# Mutations in a minibinder against a molybdopterin synthase sulfur carrier subunit

The target was the molybdopterin synthase sulfur carrier subunit of a Verrucomicrobiales bacterium. The site comprised a largely hydrophobic patch of strand residues, the neighbouring loops and the C-terminal tail.

Target sequence: MNNIIKQRKRKFPSVNIKIYYRGQLADLINSTTEEITIDSPISLIDLLNNLAKKKDATVNDFIFDENNNLRKSLLIAVDNNQVIDLSAMTIDRDCEITLFPPIAGG

Starting binder, 93 residues: GISFRALQSFLAIVEIRQYFLKKDMNVSAEYTVNNLSVLFENSSEDAKKMFSEIAEKFLAFGKGKISKEEYKEALEKSKKKIIEGMLEIIKNQ

Folding the sequences together gives this model.
Amino acid sequence: MNNIIKQRKRKFPSVNIKIYYRGQLADLINSTTEEITIDSPISLIDLLNNLAKKKDATVNDFIFDENNNLRKSLLIAVDNNQVIDLSAMTIDRDCEITLFPPIAGG
Amino acid sequence: GISFRALQSFLAIVEIRQYFLKKDMNVSAEYTVNNLSVLFENSSEDAKKMFSEIAEKFLAFGKGKISKEEYKEALEKSKKKIIEGMLEIIKNQ
């Protein structure tokens, strides 16, 4: 017995994610789109958290409330589907994510 | 009256719904209305009324009670009304 099972190196294919920023969010970020490559599956919540960390605190406040939950006013689509259960969404293939600005109310 | 901030919010809501319609996106009108209604709980009565009128169109389309063409027209009409309100405020500043 000479082969301890060699772990097959399976490279997770690079996944390209295109993010569209709509409305005033595009102005805040100074871009309407962004492309991200990931090397492993990531939850939607973790992806958004990483995005917020790369931006300033104003962007973070657009996405997360004071309790670090996603704002209820934030509308998110992955491809052509509105995301309803944000905690269940995992990104593991090429997709487009659309972020709409949070609605301030008045 | 309706504040400029509330009108900006209504404009954003309507434009997002126009985008959804243009892209034929799978969206939940009820989920969206419920999540957004919280933002106007402490708003003026006029603002709450305008939100309710807009939300009624979202729900009617989501339930199949109005056609796509009727919904598209309703969204444009709402947008015009919102913009007119915004312009009136700017004109008086």

Initially, binder helix 1 lay against target R22, L75, F100 and the tail. The following loop paired with the backbone of target N80 and Q82, and helix 2 reached target S73, Q82, I84 and the tail. All structures, and each mutation's effect on binding, were computed rather than measured. Each candidate was made from, and compared with, the incumbent, the best binder so far.

## 1. S9A

S9A was predicted to diminish binding. The helix 1 serine had rested against target G105 and hydrogen-bonded to its backbone. Alanine lacks the hydroxyl, but the candidate could not be placed reliably, leaving the cause uncertain.

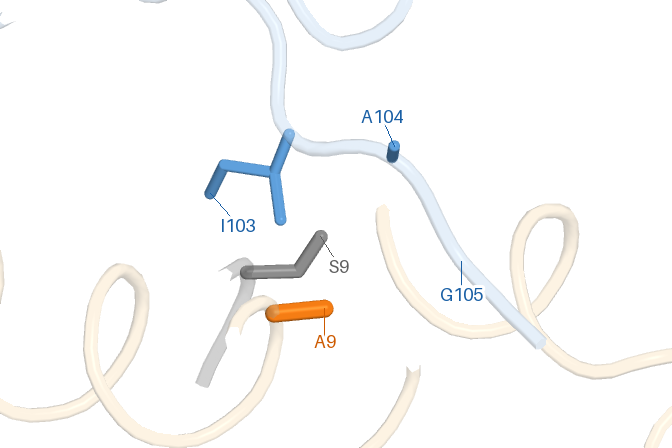
S9A, with the old side chain in gray, the new one in orange and target I103, A104 and G105 in blue. Dashes in these pictures mark polar contacts in a single prediction; the text counts only contacts that most of the models share.

## 2. Q8M

Q8M left predicted binding essentially unchanged and was not kept. Neither glutamine nor methionine at this helix 1 position engaged the target consistently.

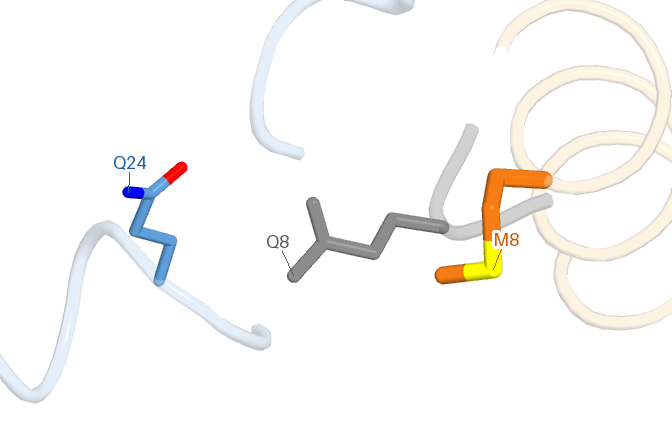
Q8M beside target Q24.

## 3. A12H

A12H came out about level in the prediction, so the starting design remained the incumbent. The helix 1 alanine had only grazed target I103, and the histidine candidate's placement was too uncertain to assign contacts.

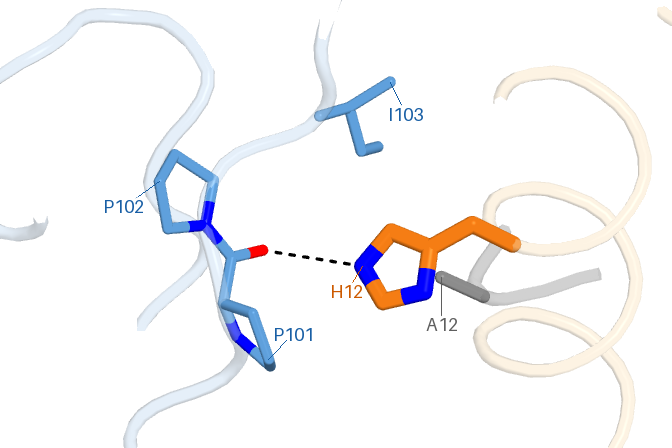
A12H with target P101, P102 and I103.

## 4. A55S/Y71L

A55S/Y71L was predicted to stabilize the complex greatly and became the incumbent. Neither position, in helices 3 and 4 respectively, held a target contact before or after. Elsewhere, binder R5 and N26 gained packing against target G106 and N81, and the binder K23 backbone bonded to target N80. The effect was presumably indirect and could not be assigned to either mutation.

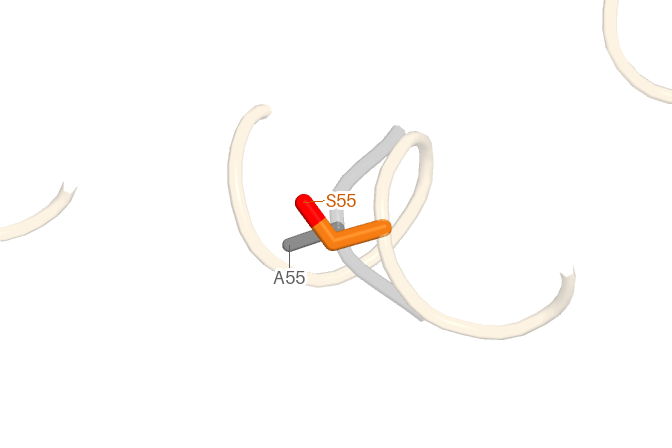
A55S, with no target residue near enough to show.

## 5. F10L

F10L came out far ahead in the prediction and was carried forward. Neither side chain at this helix 1 position engaged the target. However, binder Y31 gained packing on target Q82, and binder N35 met target K72 and bonded to its backbone. Binder S9, I13 and L36 lost packing on the tail at G105 or I103. The smaller leucine may have let the helices settle differently.

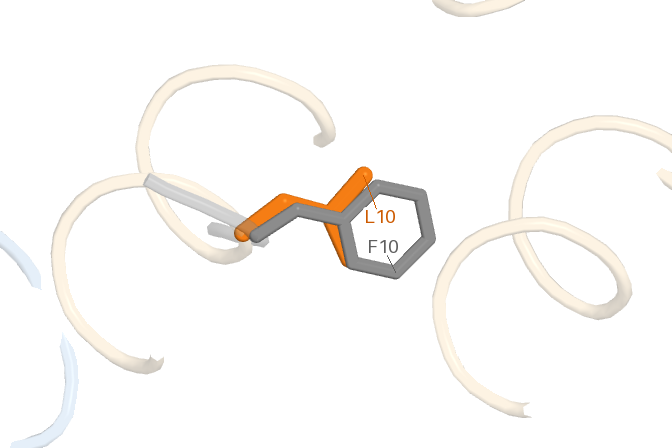
F10L, with no target residue close enough to draw.

## 6. R5K/L36V/L39I

R5K/L36V/L39I was predicted to destabilize the complex severely. In helix 1, lysine reached target G106, whereas arginine had no persistent contact. In helix 2, V36 lost leucine's packing on target S73 and L75, while I39 traded target S73 and P102 for I103 and G105. These β-branched replacements may have fitted the patch poorly, although neither was tested alone.

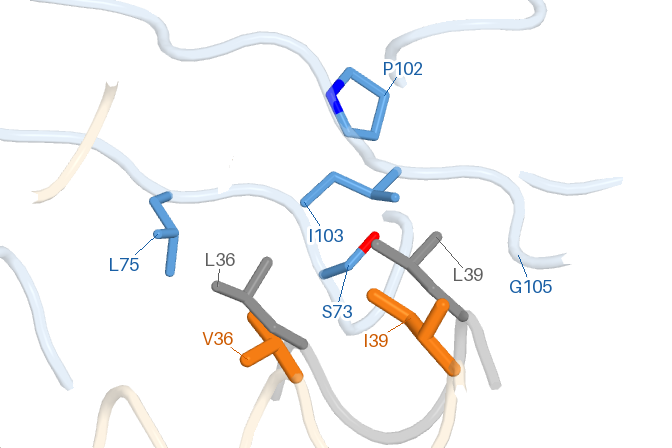
L39I and L36V with target S73, L75, P102, I103 and G105.

## 7. Q8Y/E15V

Q8Y/E15V, both in helix 1, fell far behind in the prediction. Q8 had brushed target A104, whereas tyrosine hydrogen-bonded to target Q24; position 15 remained disengaged. Binder L39 and S43 gained tail contacts, but F20, M25 and L39 lost packing on target L75, F100 and P102, respectively. These hydrophobic losses plausibly outweighed the gains.

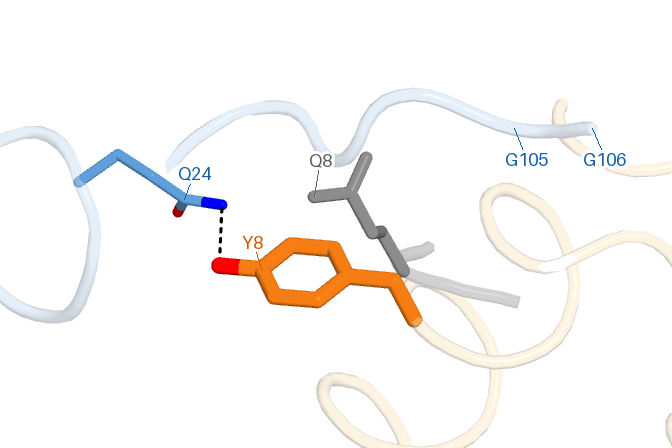
Q8Y with target Q24, G105 and G106.

## 8. D24G/D46E

D24G/D46E was predicted to diminish binding sharply. Loop position 24 lost its backbone hydrogen bond to target N80, and binder L39 left target P102. Position 46, in helix 3, had no lasting contact either way. Glycine may have loosened the loop, though its effect was not isolated.

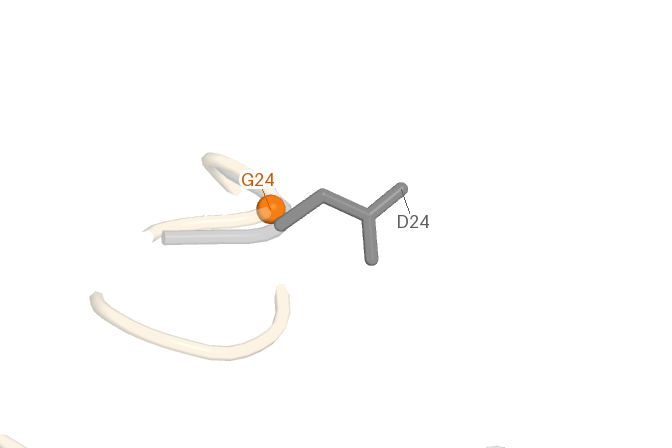
D24G, with no target residue within drawing range.

## 9. E41P

E41P came out behind in the prediction. Neither residue, in the loop after helix 2, made a sustained target contact, so contacts did not explain the result.

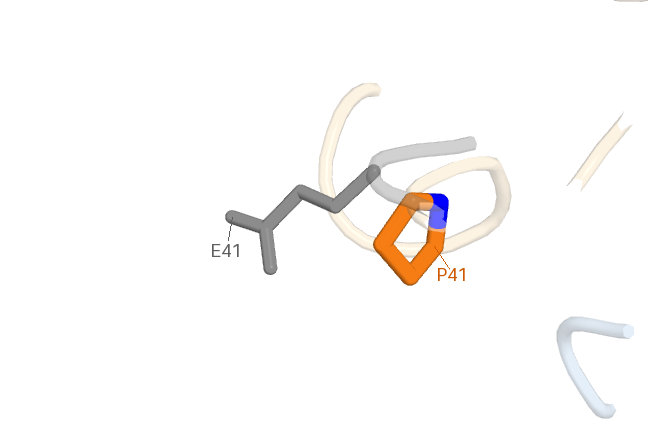
E41P, with no target residue close enough to appear.

## 10. F20Y/K23S/L36G

F20Y/K23S/L36G was predicted to destabilize the complex strongly. In helix 1, tyrosine preserved packing on target L75 and F100, and serine, like lysine, only skimmed target N80. Glycine removed the helix 2 leucine's packing on target S73 and L75. Binder D24, V27 and Y31 also lost contacts with target N80 or Q82, while tail contacts formed. As in candidate 6, losing L36 was a plausible but unproven cause.

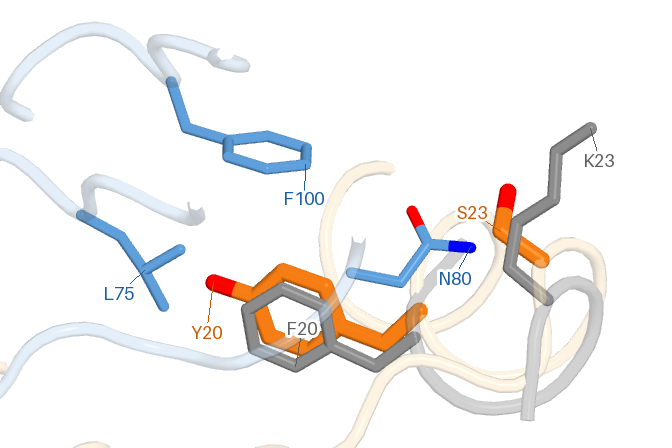
F20Y and K23S with target L75, N80 and F100.

## 11. S9A

S9A, repeated on the current incumbent, was again predicted to diminish binding. Here the helix 1 serine had only slight contact with target I103, and alanine packed against it. The bond to target G105 seen before candidate 1 therefore could not readily explain both results.

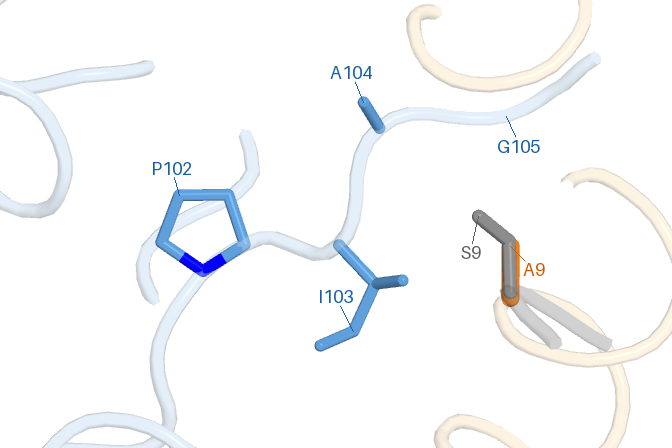
S9A with target P102, I103, A104 and G105.

## 12. N34G

N34G came out far behind in the prediction. The helix 2 asparagine's marginal contact with target K72 disappeared. Binder D24 also lost its bond to target N80, Y31 and T32 lost contacts with target Q82, and packing on target I103 increased. Glycine favors helices poorly and may have unsettled this one.

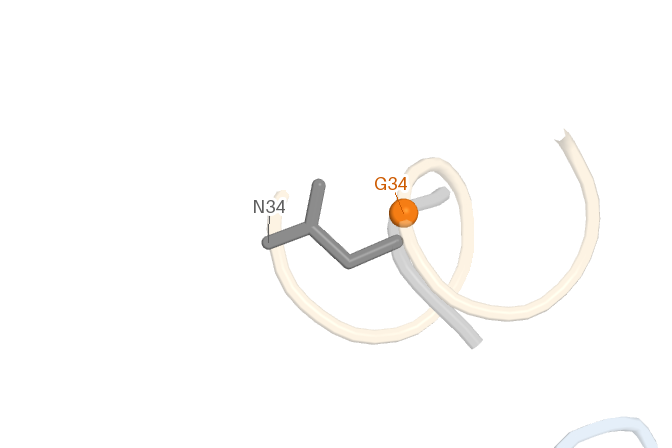
N34G, with no target residue near enough to include.

## 13. M25L/S28P

M25L/S28P was predicted to diminish binding greatly. In the binder loop, M25 had packed against target N80 and F100, and the S28 backbone had bonded to target Q82. Proline restricts the backbone and lacks an amide hydrogen, so it might have disrupted this pairing, but no dependable model of the complex emerged.

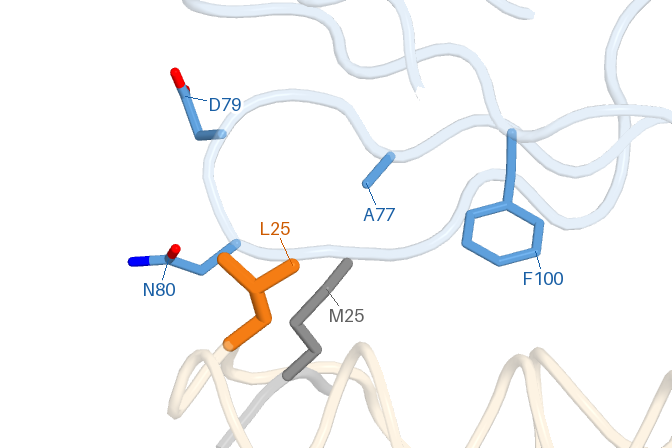
M25L with target A77, D79, N80 and F100.

## 14. Q8R/S28A/N35R

Q8R/S28A/N35R trailed far behind in the prediction. Previously, Q8 in helix 1 had grazed target A104, loop residue S28 had bonded to target Q82, and N35 in helix 2 had held target K72. The candidate's position on the target was unresolved, leaving the result unexplained.

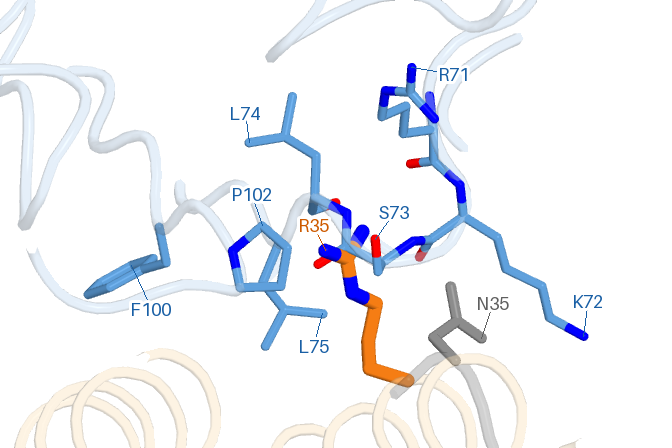
N35R laid onto the earlier design's pose, with target residues including R71, K72, S73 and L75.

## 15. V27I/N35R/L36R

V27I/N35R/L36R was predicted to destabilize the complex. Loop position 27 kept its packing on target Q82. In helix 2, R35 retained target K72 and added L75 packing and a bond to the R71 backbone. R36 still touched target L75 but replaced S73 packing with bonds to the backbones of target S73, F100 and P101. The cost of burying charge may have exceeded what these bonds returned.

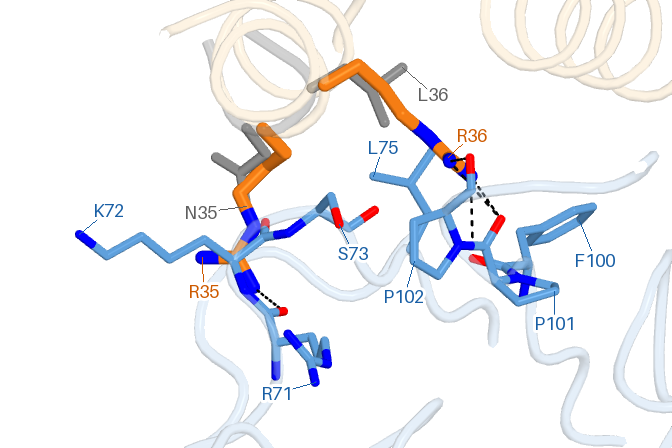
L36R and N35R with target R71, K72, S73, L75, F100, P101 and P102.

## 16. R17L/Y19E/K91L

R17L/Y19E/K91L was predicted to boost binding and became the incumbent. In helix 1, glutamate kept tyrosine's packing on target R22 and F100 and added a salt bridge to R22, although binder K23 now lay near that like-charged arginine. Positions 17 (helix 1) and 91 (helix 4) remained without regular target contacts. The salt bridge was the likeliest contributor, but Y19E was never tested alone.

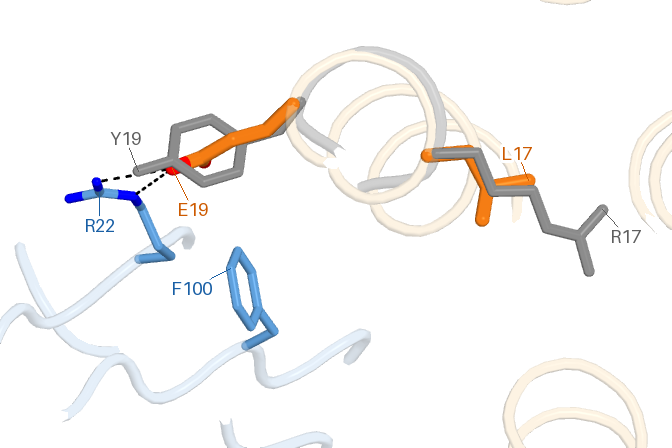
Y19E and R17L with target R22 and F100.

## Final design and what the predictions favored

The best design carried F10L/R17L/Y19E/A55S/Y71L/K91L. It came out far ahead of the start in the prediction, with a confidently modelled interface.

Final sequence: GISFRALQSLLAIVEILQEFLKKDMNVSAEYTVNNLSVLFENSSEDAKKMFSEISEKFLAFGKGKISKEELKEALEKSKKKIIEGMLEIILNQ

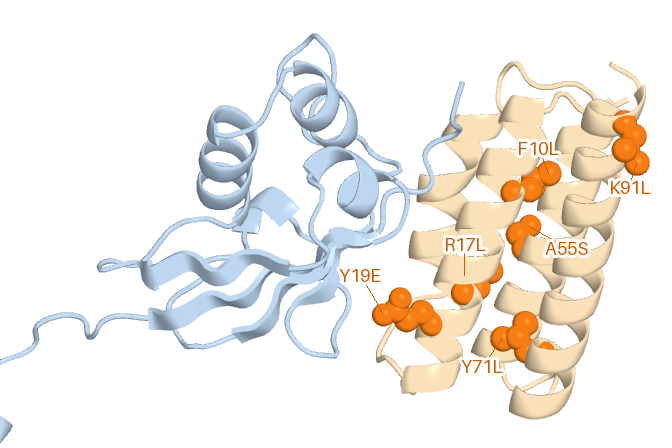
The final complex, with the target pale blue, the binder pale orange and side chains that differ from the start as orange spheres.

The predictions favored hydrophobic cover for target L75, F100 and P102, supplied by binder A12, I16, F20, M25, L36 and L39. Alongside it, binder residues 23–28 held target N80–Q82 largely through backbone hydrogen bonds. Helix 2 supplied hydrogen-bonding residues, with Y31, T32 and N35 meeting target I84, Q82 and K72, respectively. An acidic side chain at binder position 19 appeared to suit target R22, and serine was preferred to alanine at position 9. The largest predicted gains, from F10L and A55S/Y71L, arose outside the contact surface.

The predictions disfavored candidates that replaced L36, placed arginine at position 35, or introduced glycine or proline into helix 2 or its flanking loops, although many of these mutations were tested only in combination. Extra hydrogen bonds or contacts with the target's I103–G106 tail did not compensate when central packing or loop pairing was lost.